User: The target is a carrier domain-containing protein from Pseudomonadota: MQDQLNEMLTEAIKSQDPYLEQPVDLSLGRDAKLYAEAGQLDSLSLVTIIADLEEKIFKSLGVRLQLANERDLAVENSPFNTFGQMIDYIEARVREALQKTAEIA

The starting minibinder is: FLKLFKDFAEIFKGENLSDKARKQLKQPPDGILNIVKSWVEIIEEEVEEDGSEEAEELLEEAEELLEKVKKIVKEIKKEENS

This is the structural model for those sequences.
């Protein structure tokens, strides 16, 4: 699962590179900075990436997620600061949604 | 969430978007609208639970943002068919 999410997030980030002053530097792997003071993403780019991810996850895994509206995101550390934090957040949300879908079904 | 919401809303404060922002909204326009709708829903729940003046001000800001994004998405869809 994380391998799929890694590819999806990488694709979404790279799709925004033409709109950035400089491409996001993914060479640090999980420590690559995304929506942070030193990162290359602004709020519009991040929201666009999230929207793209929600669609990709729906097409691939069959779940509808809302990744940008979780109340925990208002705490001191957003999961959007680094690539790894975002992957971990997305995986947790996907697993939660799949578990709830299975319970209802 | 609040920081992301405030930064995003700042982009839409003017009457017209930058060319950059408009290009980014073309892809994907419905997905972005859905995110903004969910922000309104979360803030509405906050107002219901807490009822603070700060929560009510956020709701007003969120509703204004949703209206602006709706207009822009509608314009983008018209342009796709032109």
């Amino acid at each position: 699962m994380q391998d799929q999410l890694n590819e999806m997030l990488t694709e979404a980030i790279k799709s925004q590179d033409p709109y950035l002053e400089q491409p996001v530097d993914l060479s640090l792997g999980r420590d690559a900075k995304l929506y942070a003071e030193a990162g290359q993403l602004d709020s519009l780019s991040l929201v666009t990436i999230i929207a793209d991810l929600e669609e990709k996850i729906f097409k691939s895994l069959g779940v509808r997620l809302q990744l940008a509206n979780e109340r925990d995101l208002a705490v001191e550390n957003s999961p959007f600061n680094t690539f790894g934090q975002m992957i971990d957040y997305i995986e947790a949300r996907v697993r939660e949604a799949l578990q709830k879908t299975a319970e209802i079904a | 969430f609040l920081k992301l919401f405030k930064d995003f809303a700042e982009i839409f404060k003017g009457e017209n978007l930058s060319d950059k922002a408009r290009k980014q909204l073309k892809q994907p326009p419905d997905g972005i609208l859905n995110i903004v709708k969910s922000w309104v829903e979360i803030i509405e729940e906050e107002v219901e639970e807490d009822g603070s003046e700060e929560a009510e001000e956020l709701l007003e800001e969120a509703e204004e943002l949703l209206e602006k994004v709706k207009k822009i998405v509608k314009e983008i869809k018209k342009e796709e068919n032109s």

Where do they meet?

Model: Three binder helices cover a largely nonpolar patch around target L44, V47 and A51, bordered by target Y19, Y35, D52 and R71. All structures and binding outcomes here are computed predictions, not measurements.

User: What happens with F to L at position 1, G to W at 31 and I to Y at 32?

Model: Predicted binding is reduced. Binder L1 loses the contact with target L73. Binder W31 and Y32 both reach target V47, but binder L4 and I35 leave it, so the added bulk may disrupt existing packing.

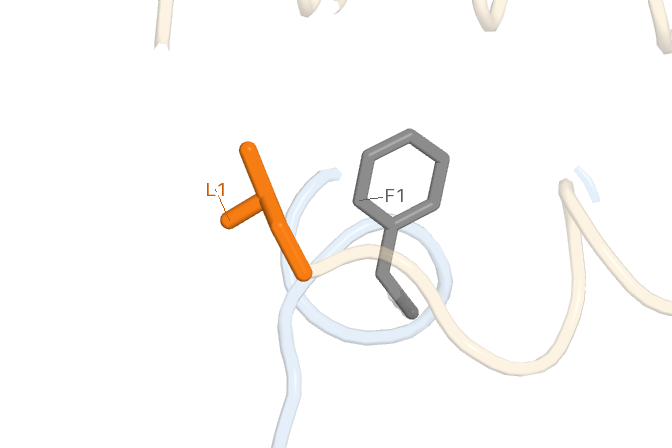
F to L at position 1 is overlaid on the new pose, old side chain gray and new orange, with target residues (blue elsewhere) too distant to draw. Dashes in these pictures mark polar contacts in a single prediction; the text follows the consensus of the predictions, so the two can differ.

User: And K to I at position 23, I to M at 35 and E to Y at 49?

Model: These swaps are predicted to be harmful. Binder I23 and M35 keep the old contacts, but Y49 gives up a salt bridge to target R71, and binder W39 leaves target N69. No single cause is isolated.

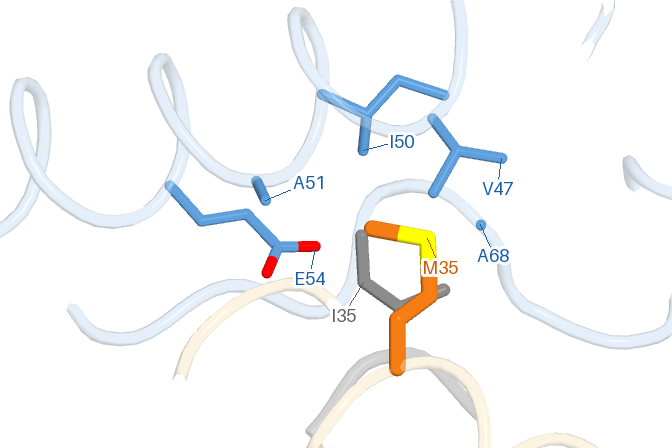
I to M at position 35 is shown with target V47, I50 and A51.

User: What about L to Q at position 2, I to V at 42 and E to D at 49?

Model: Predicted binding is unchanged, so the parent sequence, the best so far, stays. Binder Q2 reaches target A74 and V42 adds contact with target R71. The shorter D49 loses its salt bridge, which appears dispensable.

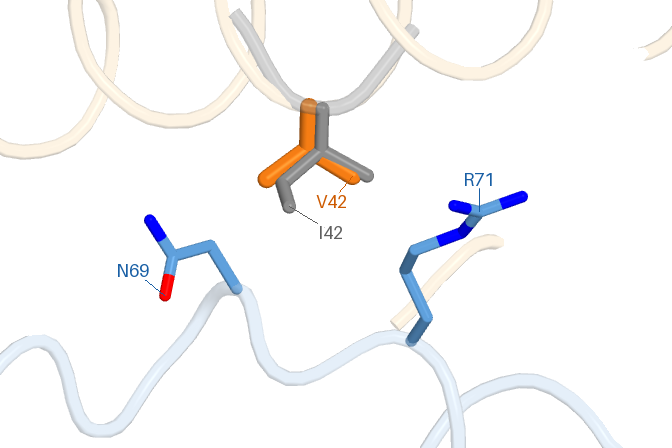
I to V at position 42 is shown with target N69 and R71.

User: L to F at position 25, P to T at 28 and E to Y at 46?

Model: They are predicted to be tolerated, without gain. Binder F25 leaves target L44, T28 shifts from target A51 to T48, and Y46 trades a salt bridge for contact with target L73. Gains and losses may cancel.

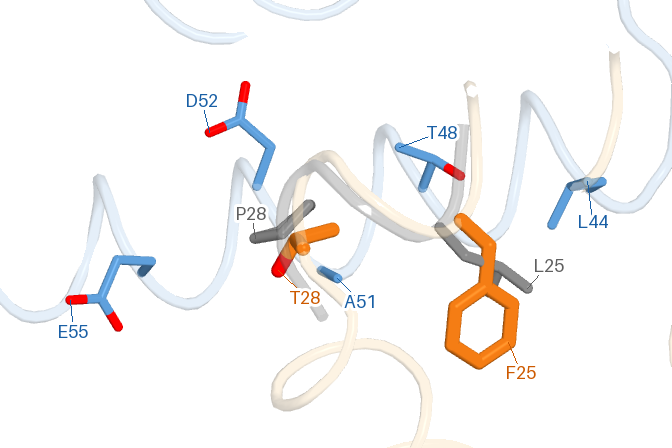
P to T at position 28 and L to F at 25 appear with target L44, T48 and A51.

User: D to T at position 7, E to D at 46 and E to R at 49?

Model: This round is predicted to be harmless. Binder T7 preserves the hydrogen bonds to target Y35 and S43. Binder D46 still pairs with target R71, perhaps cushioning the like charge that R49 brings nearby.

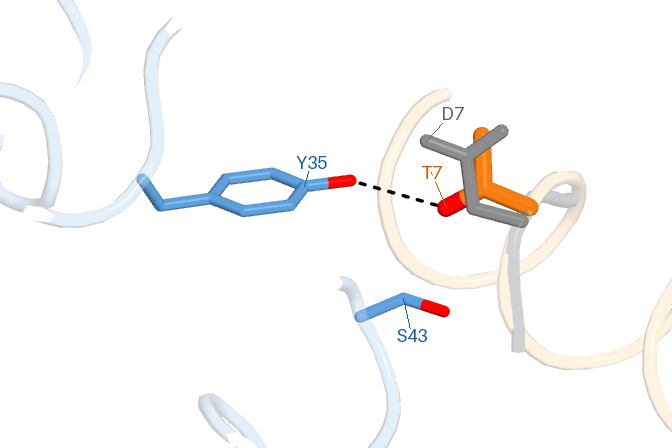
D to T at position 7 is shown with target Y35 and S43.

User: How about Q to N at position 24, Q to K at 27 and S to N at 38?

Model: Predicted binding stays about the same. Binder N24 hydrogen-bonds to target Q16 and T48 instead of S45, and N38 moves from target N69 to Q66. Binder K27 adds a salt bridge to target D52, without net benefit.

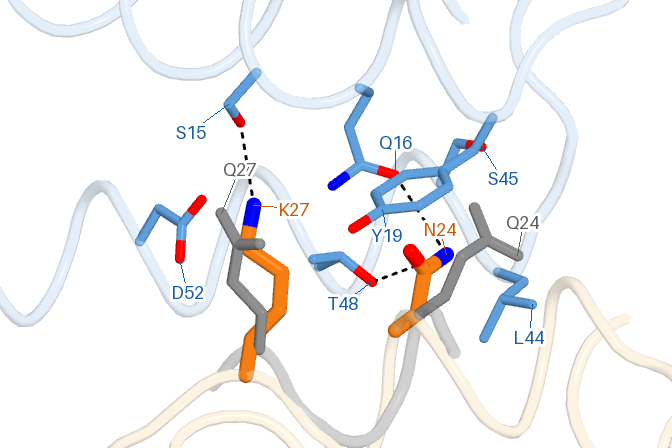
Q to N at position 24 and Q to K at 27 appear with target Q16, T48 and D52.

User: K to N at position 23 and Q to H at 24?

Model: The pair is predicted to be neutral. Both residues still lie against target Y19, while binder H24 switches hydrogen bonding from target S45 to Q16 and T48. This edge seems to accept various polar side chains.

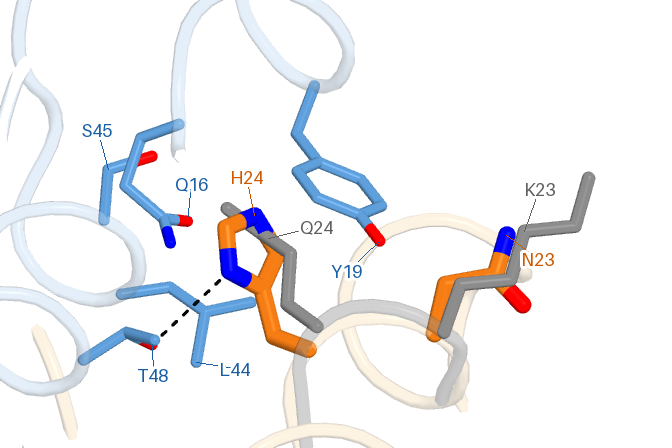
Q to H at position 24 and K to N at 23 appear with target Q16, Y19 and T48.

User: L to F at position 2 and P to Q at 28?

Model: Predicted binding is improved, and this becomes the parent sequence. In a binder loop, Q28 keeps the contact with target A51 and hydrogen-bonds to target D52, which proline cannot do. That plausibly explains the gain, though F2, grazing target E70, may contribute.

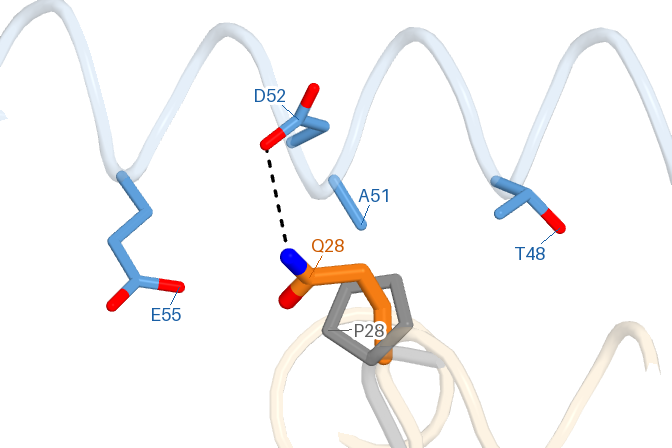
P to Q at position 28 is shown with target A51 and D52.

User: K to R at position 20 and K to E at 37?

Model: These leave predicted binding unchanged and are not kept. Binder R20 retains its hold on target Y19 and adds a salt bridge to target D42. Position 37 makes no lasting contact either way.

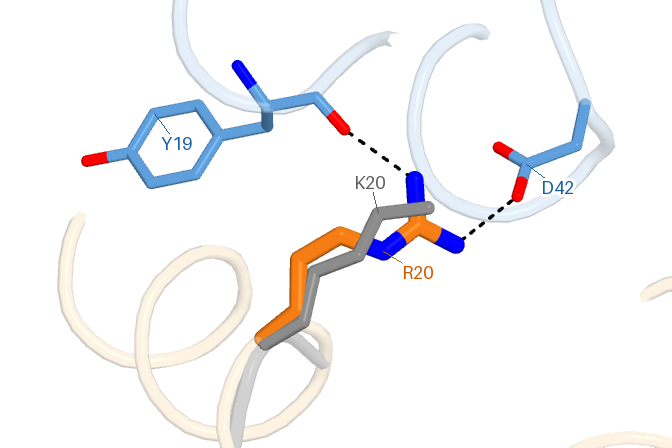
K to R at position 20 is shown with target Y19 and D42.

User: What about F to Q at position 1, S to N at 38 and I to E at 42?

Model: The set is predicted to be advantageous and joins the parent sequence. Binder E42 adds hydrogen bonds to the backbone of target E70 and R71, impossible for an isoleucine side chain. Binder N38 settles against target Q66, and F2 takes over from position 1 against target E70. The credit cannot be divided.

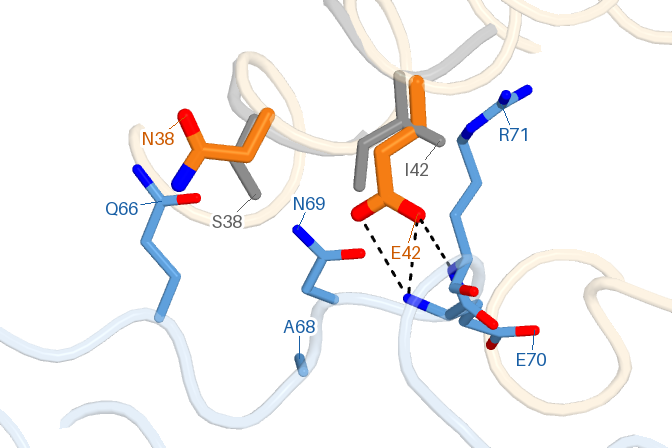
I to E at position 42 and S to N at 38 appear with target Q66, E70 and R71.

User: D to I at position 7 and W to L at 39?

Model: Together they are predicted to impair binding. Binder I7 loses the hydrogen bonds to target Y35 and S43, while L39 loses contact with target V47 and the bond to target A68's backbone. Neither new side chain can hydrogen-bond, a likely reason.

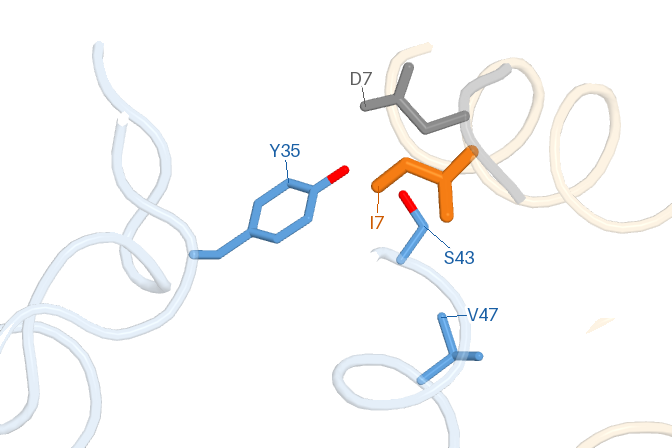
D to I at position 7 is shown with target Y35 and S43.

User: I to H at position 11, D to E at 19 and Q to H at 24?

Model: Predicted binding is unchanged. Binder H11 stays against target L44 and adds a hydrogen bond to target S43. Binder H24 keeps the bond to target S45 but not Q16, and position 19 remains off the interface.

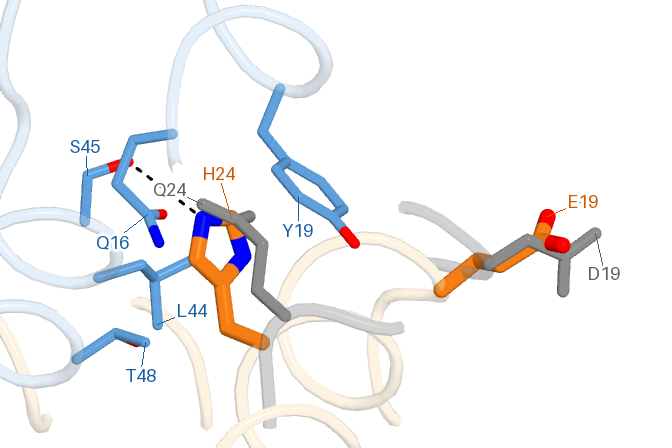
Q to H at position 24 and D to E at 19 appear with target Y19, L44 and S45.

User: L to G at position 4 and Q to A at 27?

Model: This is predicted to be severely damaging. Binder L4 nestles among target Y35, S43, L46 and V47, a space glycine cannot fill, and nearby binder D7 loses its hydrogen bonds too. Binder A27 forfeits bonds to target Q16 and Y19, so either truncation could be responsible.

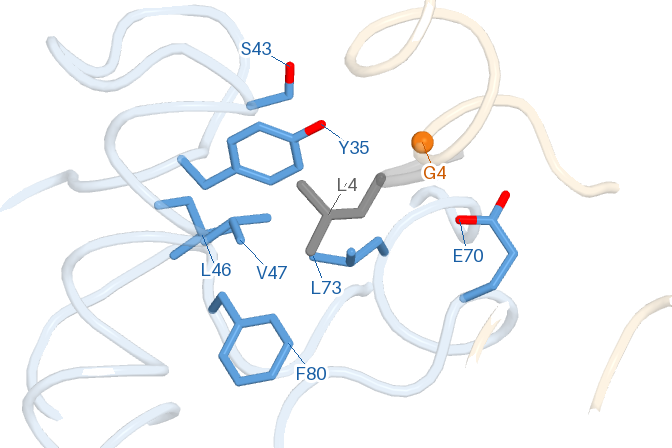
L to G at position 4 is shown with target Y35, S43, L46 and V47.

User: F to R at position 8, Q to R at 27 and I to R at 35?

Model: Predicted binding is greatly reduced. The binder cannot be placed reliably, so its new contacts are unknown. In the parent sequence, F8 and I35 cover target L44, V47, I50 and A51, where burying charge is probably costly.

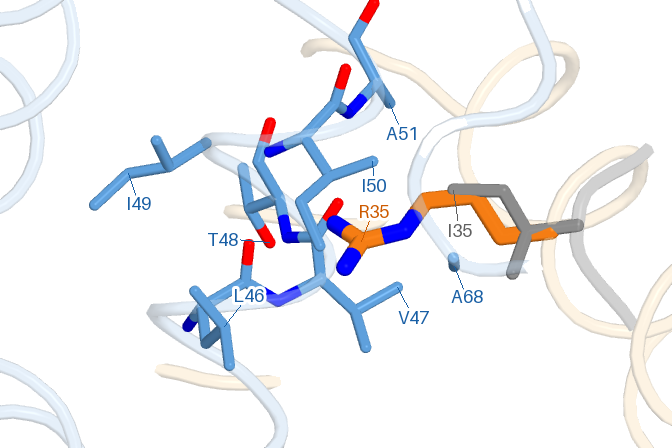
I to R at position 35 is overlaid on the parent sequence's pose, near target V47, I50 and A51.

User: E to H at position 42 and E to R at 45?

Model: The pair is predicted to be tolerated but is not kept. Binder H42 hydrogen-bonds to target Q66 and N69, possibly making up for the lost backbone bonds. Binder R45 drops the salt bridge to target R71.

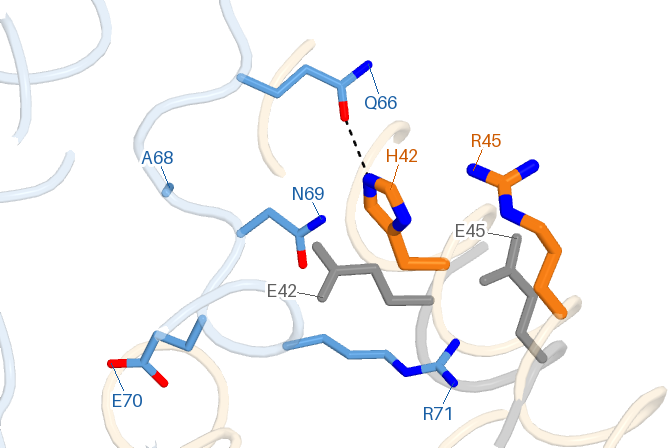
E to H at position 42 and E to R at 45 appear with target Q66, N69 and R71.

User: F to Y at position 8 and K to R at 20?

Model: These are predicted to be harmful. Binder Y8 keeps its packing but loses a backbone hydrogen bond with target S43, and binder I35 leaves target V47. Binder R20 gains contacts and is tolerated in an earlier round, so the added hydroxyl is the likelier culprit.

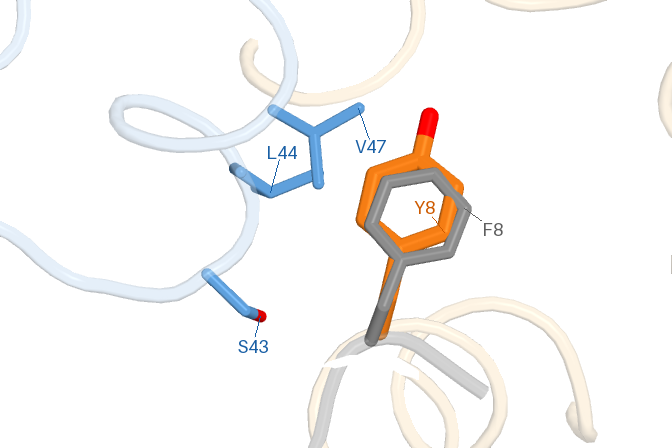
F to Y at position 8 is shown with target S43, L44 and V47.

User: Q to V at position 24, Q to S at 27 and Q to R at 28?

Model: Predicted binding is reduced. Binder V24 and S27 give up hydrogen bonds to target Q16, Y19 and S45. Binder R28 forms salt bridges with target D52 and E55 but sits near the like-charged target K56, and apparently fails to compensate.

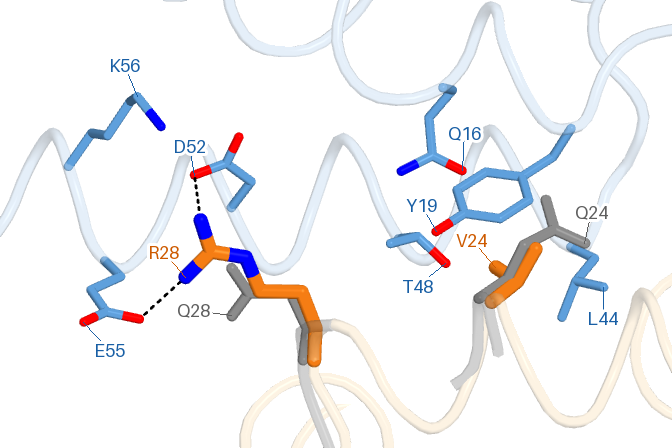
Q to R at position 28 and Q to V at 24 appear with target Y19, D52, E55 and K56.

User: Which design is best overall?

Model: The one carrying Q1, F2, Q28, N38 and E42, with a confidently modelled interface and predicted binding far better than at the start: QFKLFKDFAEIFKGENLSDKARKQLKQQPDGILNIVKNWVEEIEEEVEEDGSEEAEELLEEAEELLEKVKKIVKEIKKEENS

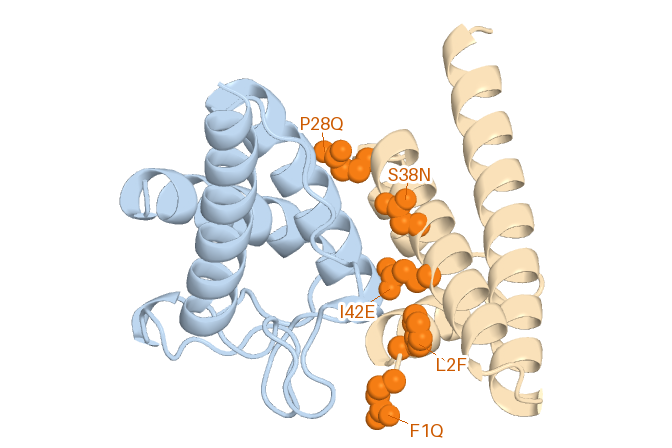
The final complex shows the target in pale blue, the binder in pale orange and the changed side chains as orange spheres.

User: What does this target want from a binder?

Model: The predictions favor a hydrophobic center, with binder L4, F8, I32, I35 and W39 gathered around target V47. At the rim they favor hydrogen-bonding side chains: binder position 7 toward target Y35, 24 and 27 toward target Q16 and its surroundings, 28 toward target D52, and 42 toward target N69 to R71. Individual salt bridges to target R71 look expendable.

Although the swaps come in groups, the predictions argue against putting charge, a hydroxyl or extra bulk into the center, shrinking binder L4, or stripping hydrogen bonds from the rim.